User: A histidine on a strand of my target, a methyltransferase domain-containing protein from Synechococcales, meets side chains from both CDR1 and CDR2 of a nanobody.

The target is: MPEPELMDDPLQARAYAEADFSCGDEALIQRLQEYLISLCKIPSPGSMIVDLGCGPGNICERLQRLWPEVMVLGIDGAQAMLDHALQRQKAMAAELKRLTYRCSNLSSLVNQCVDLKCSAALVVSNSLLHHLHDPNLLWQVTKYLAAPGAFVFHRDLRRPLSTKHAIALQQKHMQEAPSILIRDYLASLHAAFTLEEVQSQLVHAGLDHLHVIEVEDRYLDVFGTI

The starting nanobody is: EVQLVESGGGLVQPGGSLRLSCAASRFTFDIFIMYWVRQAPGKGLEWVSEINANNGGTKYPDSVKGRFTISRDNAKNTLYLQMNSLRPEDTAVYYCAALSISLDSGSSKIRTYRGQGTLVTVSS

A model of the two together, with the target as the first chain:
């Protein structure tokens, strides 16, 4: 059963904003850098990165600190999440000078954000794909935003083999998490796609040249040059 | 450890063709991208083409699309770059490269391999 596409509950949004995801976020950033360095795709000063489904801005903030002269745009459909992102940015304004946020869902983005067409040197998302009832939407928006020669990077959970496997992953990775985040994690594991399903989505979208790999015991990465 | 050795460079007139080869040794099952980059005199590295090890999908920048073709012969462990309709701006040292993930216990590391390069000069 798919998850809701928007996180509108203020209590849920607050729990996500206050949670410590730093280990996973740092690992994601390190892996993204490894791909970009290896493939000669480090964003140039003055170029744009778009983070789709940015939530409270964990990835956006890290990207801006990593590349102070690159513009970073976080997009999320949930204003409750962006309220937390904006508060955090205000508290750290000196480090996040070229970071901006925009409230838009993916289905509206192509019609409402015409200024963003072909604007991004790098399009990223983390934990967005499994929220989408129609996963093709992510691939359409990625193609829309990407400048010629842009790099893309999407990380998500991959679906475990069974409910028993999902529980084992939750017990391993969500120790001492609040009950609302544990519930969401199990729901996310069940909503996630398999590597084979993601490969099929990419074929359908004309993006089968992108690379899809398993990462650790629970993630997959989709990456490459658009 | 993977070794990559390029060959096939040389002098060619504008409009001509060259085929670069890259012999790879010590094949591993964890290599997932093979690619070509080039460095023109006084310039930085530029990505030229890539091939997905899983399904053979290829990608090119607009500057070479339609003129260059990357391919791989798994039986010979060899990567190729067919370059047609060459232009003076294609003059560069061309490097064969590979990207892999280490499968050692407890961690995954990105490993990058690059050869020594082969010079292509496009000139009258």

How do they fit together?

Reply: That is target His211, numbering sequentially along each chain rather than by an antibody scheme. CDR2 also contacts the loop before it, while CDR1 and CDR3 reach both the strands and a helix carrying target Arg31 to Leu39. All structures and binding effects here are computed, not measured.

User: Binder Asn55 in CDR2 hydrogen-bonds to the backbone of target Asp208. Is a mutant with arginine in its place worse at binding?

Reply: Yes, it is predicted to be worse. No reliable binding arrangement emerges, but arginine may be too long to make that bond. The starting nanobody remains the template, meaning the best design so far.

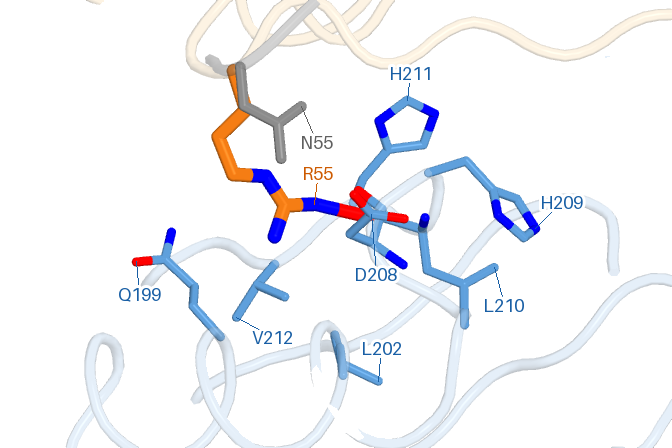
Arginine in place of Asn55 near target Asp208 and His209, with the old side chain gray, the new one orange and target residues blue. The close-ups each come from a single predicted structure, whose polar contacts are dashed; the discussion ignores those that don't recur across predictions.

User: Binder Thr112 in CDR3 hydrogen-bonds to target Ser38. Does arginine in its place bind more tightly or more loosely?

Reply: Far more loosely, by prediction. Its contacts are uncertain; a long, charged side chain probably fits poorly where a small hydroxyl meets the helix.

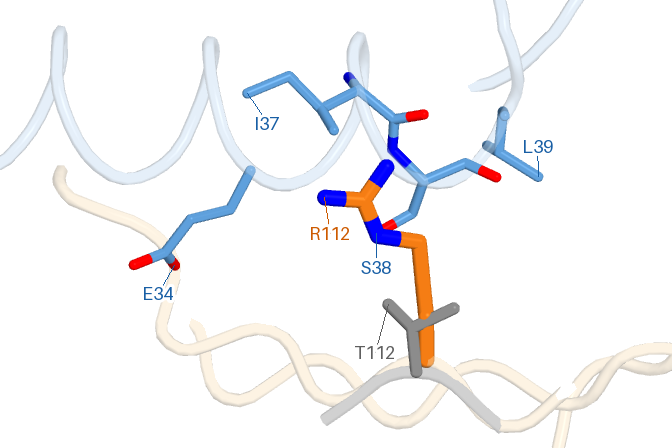
Arginine in place of Thr112, overlaid on the template's pose near target Glu34 and Ser38.

User: Binder Asn52 in CDR2 lies against target His211, hydrogen-bonding to it and to the target's Leu210 backbone. Is tyrosine in its place a gain or a loss?

Reply: A large predicted loss, with no dependable placement of the nanobody. A bulky ring presumably cannot reproduce the compact amide's bonds.

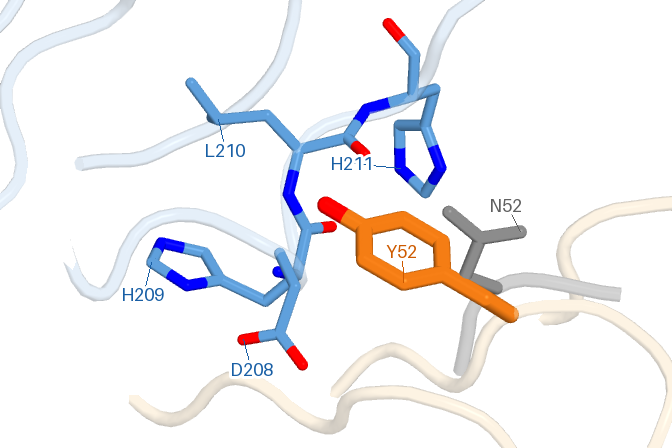
Tyrosine in place of Asn52, overlaid on the template's pose near target Leu210 and His211.

User: Binder Tyr35 in CDR1 rests on target Ser38 and Leu39 and hydrogen-bonds to that serine's backbone. Predict the consequence of leucine in its place.

Reply: Probably weaker engagement. The geometry is unresolved, but leucine has neither the reach nor the hydroxyl for that bond, which may explain the loss.

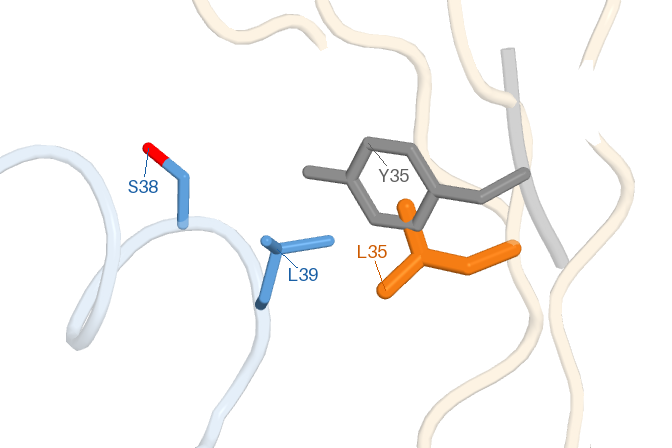
Leucine in place of binder Tyr35, near target Ser38 and Leu39.

User: Binder Thr58 in CDR2 only grazes target His209. Is glutamine in its place enhancing, neutral or detrimental?

Reply: Strongly detrimental to predicted affinity. No convincing complex forms in the model, and so slight an original contact doesn't explain why.

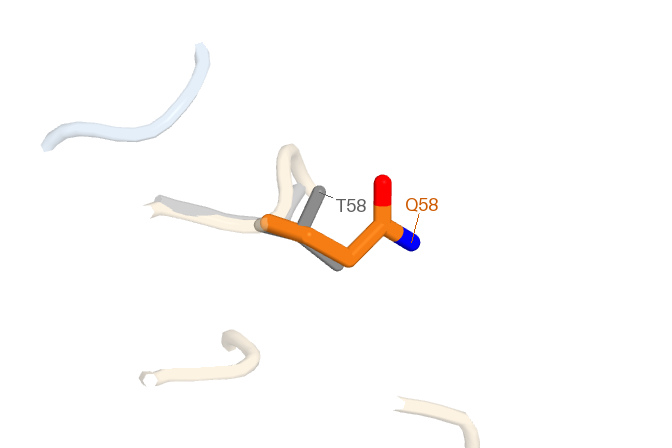
Glutamine in place of Thr58, overlaid on the template's pose.

User: Is glutamine in place of binder Asn52, the partner of target Leu210 and His211, worse than the template?

Reply: Yes, it is predicted to be far worse, and its placement is uncertain. Glutamine keeps the amide but adds a methylene, suggesting that length matters here as well as chemistry.

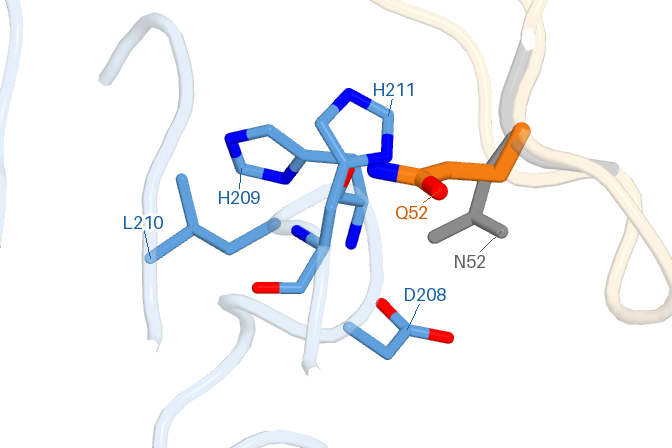
Glutamine in place of Asn52, overlaid on the template's pose beside target Leu210 and His211.

User: Binder Gly57 in CDR2 hardly reaches target His209. Does alanine in its place tighten or loosen binding?

Reply: It tightens predicted binding greatly, and this mutant becomes the template. Alanine sits against target His209, its methyl plausibly filling a small gap. Elsewhere, binder Trp47 gains contact with target Leu39, binder Phe32 and Ile33 leave target Ile213 and Leu39 respectively, and binder Asn52 loses its bond to target His211.

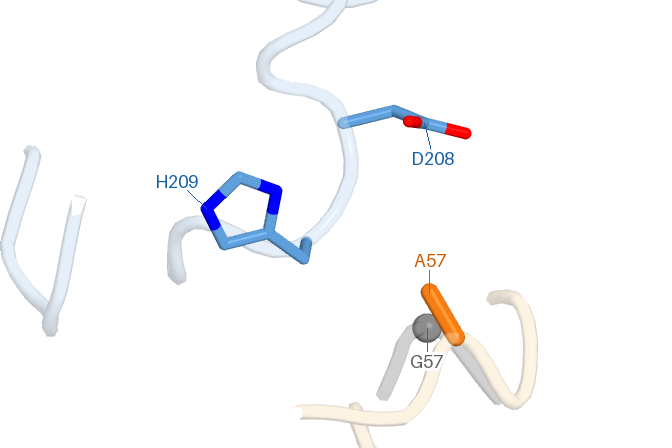
Alanine in place of Gly57, near target Asp208 and His209.

User: Binder Ile101 in CDR3 leans on target Ile213. Is tryptophan in its place a gain or a loss?

Reply: A large computed loss. There is no trustworthy pose to inspect, but the indole may be too big for a spot where aliphatic side chains meet.

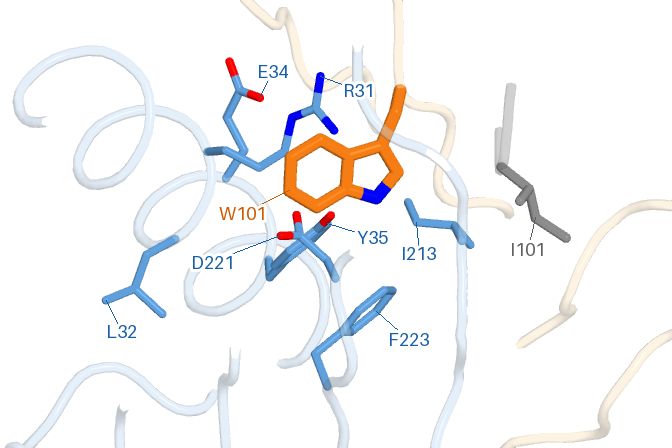
Tryptophan in place of Ile101, overlaid on the template's pose near target Tyr35, Ile213 and Phe223.

User: Predict the consequence of arginine in place of binder Tyr35, which lies against target Ser38 and Leu39.

Reply: Probably much weaker engagement, with no well-defined complex. Together with the leucine result, this suggests that the helix end prefers tyrosine's ring and hydroxyl to either a charged or an aliphatic chain.

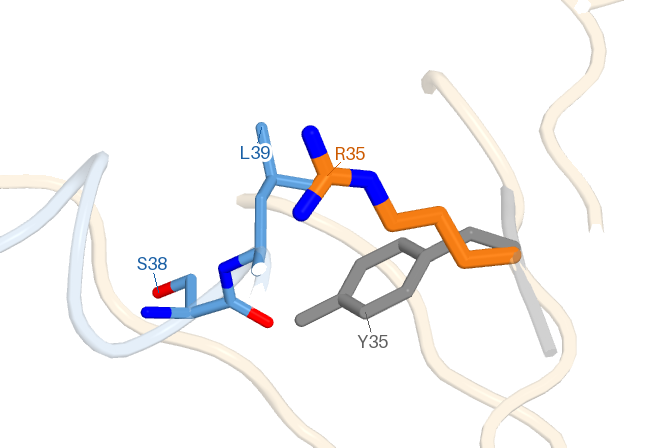
Arginine in place of binder Tyr35, overlaid on the template's pose near target Ser38 and Leu39.

User: In the template carrying Ala57, binder Asn52 still bonds to the backbone of target Leu210. How would you classify glutamine in its place now?

Reply: Again strongly detrimental in the prediction, and again without a settled pose. The longer amide seems unsuitable in either background.

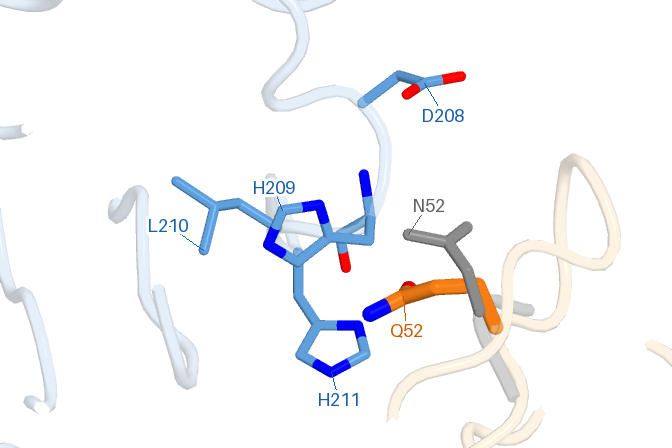
Glutamine in place of Asn52, overlaid on the Ala57 template's pose near target His209 and Leu210.

User: In CDR3, binder Leu99 brushes target Ser38, and binder Ile110 contacts target Arg31, Glu34 and Tyr35. Is a mutant with methionine in place of Leu99 and leucine in place of Ile110 worse?

Reply: No, it is predicted to be better, and both substitutions join the template. Met99 reaches target Leu39 and Phe223, while Leu110 keeps the same helix partners. Flexible methionine may suit that hydrophobic patch, though neither substitution can be credited alone.

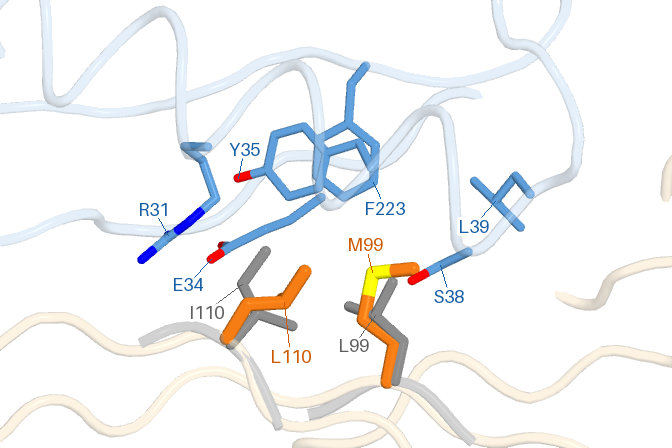
Methionine in place of Leu99 and leucine in place of Ile110, with target Arg31, Glu34, Tyr35, Leu39 and Phe223.

User: Binder Ser100 in CDR3 has no consistent contact with the target. Is binding tighter or looser with aspartate in its place?

Reply: Tighter, as modelled, so the template takes Asp100. It has no consistent contact either, but binder Leu103 now meets target Val215, and binder Leu110 gains a backbone hydrogen bond with target Glu34. Aspartate may act indirectly by shaping the loop.

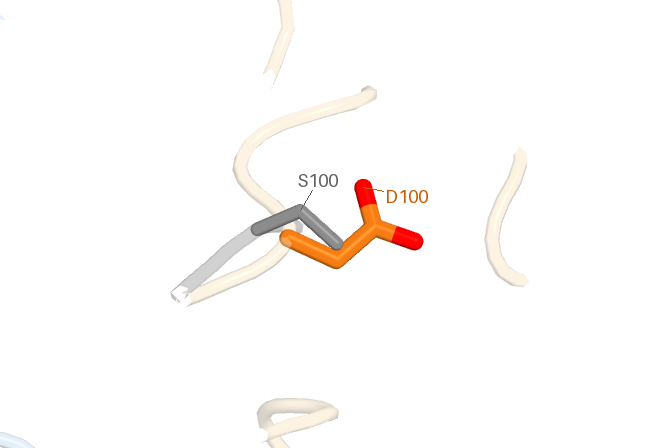
Aspartate in place of binder Ser100.

User: Binder Asn52 now bonds to the backbones of target His209 and Leu210, while binder Lys109 in CDR3 skims target Arg31 and Glu34. Is serine in place of Asn52 with asparagine in place of Lys109 a gain or a loss?

Reply: A large predicted loss. Ser52 touches target His209 and keeps that backbone bond but not the other, and Asn109 skims only target Arg31. The nanobody shifts, and its framework Trp47 loses target Leu39, Cys40 and Thr225. Serine may be too short to anchor the loop, although the second substitution could contribute.

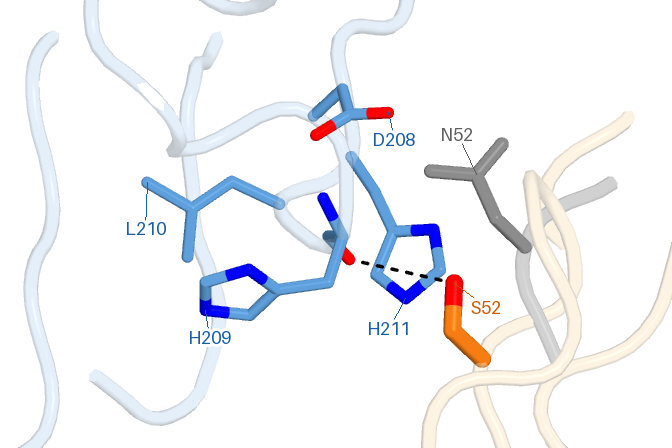
Serine in place of Asn52, near target His209 and Leu210.

User: Binder Ile51 in CDR2 makes only glancing contact with target His211. What do you predict for serine in its place?

Reply: Probably much weaker engagement. Serine makes no lasting target contact; binder Lys59 gains target Thr225, and binder Leu103 loses target Val215. These changes hardly explain so large an effect, so isoleucine may be supporting the nanobody's own fold.

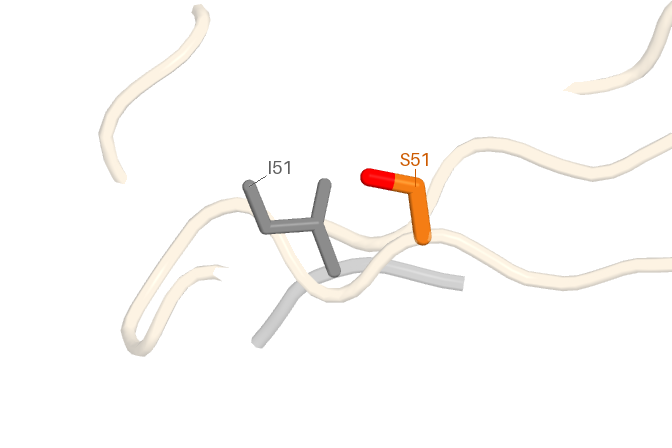
Serine in place of binder Ile51.

User: Binder Ile33 in CDR1 contacts target His211 and Phe223, and binder Ala57 contacts target His209. Classify valine in place of Ile33 together with tyrosine in place of Ala57.

Reply: Strongly detrimental to computed affinity. Val33 loses target Phe223, while Tyr57 covers target Asp208 and His209. Binder Asn52 gains contact with target His211 but loses its bond to target His209, and binder Trp47 leaves target Cys40. Valine's shorter reach, crowding by tyrosine, or both could be responsible.

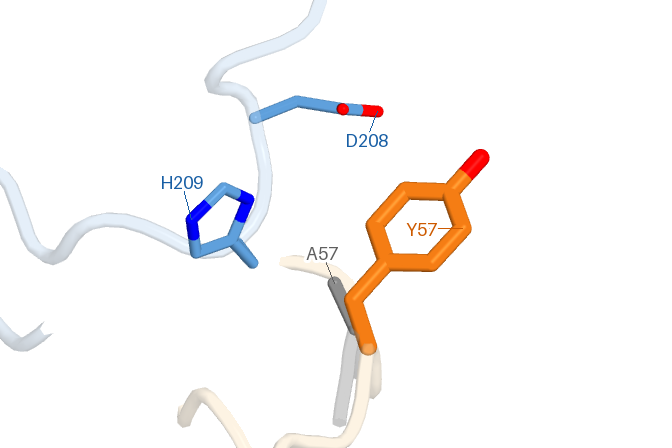
Tyrosine in place of Ala57, near target Asp208 and His209.

User: In CDR2, binder Glu50 touches and hydrogen-bonds to target His211, while binder Lys59 lies along target His209 and bonds to the target's Ile226 backbone. Is isoleucine in place of Glu50 with glutamine in place of Lys59 worse?

Reply: Yes, far worse by prediction, with no reliable arrangement. Isoleucine's side chain cannot hydrogen-bond, and glutamine lacks lysine's charge and reach; either could matter.

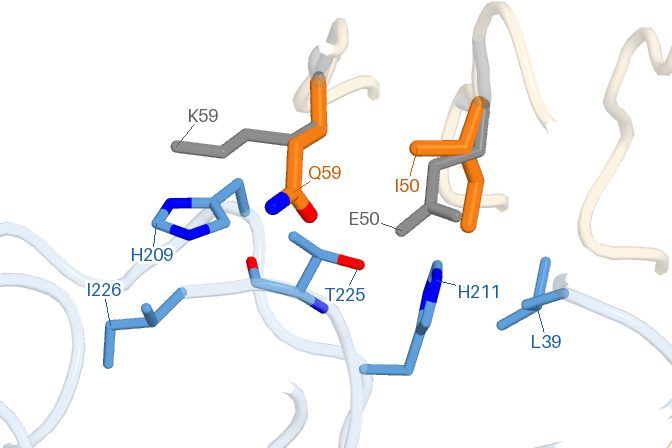
Isoleucine in place of Glu50 and glutamine in place of Lys59, overlaid on the template's pose near target His209, His211 and Ile226.

User: Which design ranks highest overall?

Reply: The template carrying Ala57, Met99, Asp100 and Leu110. It has a confidently modelled interface and is predicted to bind far better than the start.

Its sequence is: EVQLVESGGGLVQPGGSLRLSCAASRFTFDIFIMYWVRQAPGKGLEWVSEINANNGATKYPDSVKGRFTISRDNAKNTLYLQMNSLRPEDTAVYYCAAMDISLDSGSSKLRTYRGQGTLVTVSS

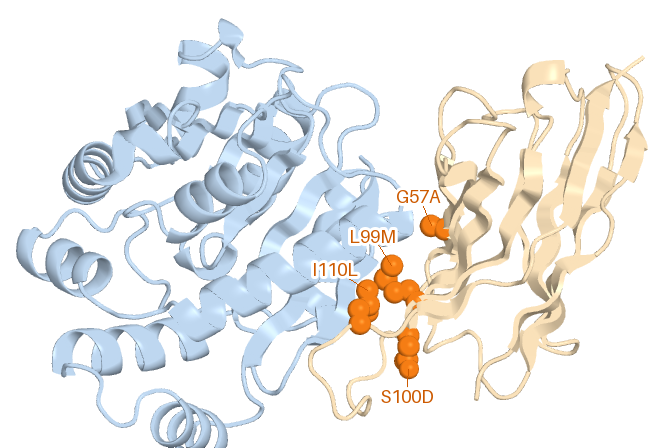
The whole final complex, with the target pale blue, the binder pale orange and side chains that differ from the start as orange spheres.

User: What does this target want from a binder?

Reply: Along target Asp208 to His211, the predictions favor precisely sized polar side chains: binder Asn52 and Asn55 for the backbone, with small Ala57 against target His209. They also favor keeping binder Glu50 and Lys59, though these are tested only together.

Across target Leu39, Ile213 and Phe223, the favored design offers medium-sized hydrophobic residues, binder Ile33, Met99 and Ile101, with framework Trp47 alongside. On the helix it uses binder Tyr35 and Leu110 and keeps Thr112 small. Binder Ile51 and Asp100 appear to help indirectly.

The predictions disfavor resizing binder Asn52, replacing binder Tyr35 with leucine or arginine, and putting arginine at binder positions 55 or 112 or tryptophan at 101. They also warn against treating marginal contacts, such as binder Ile51 and Thr58, as free to change.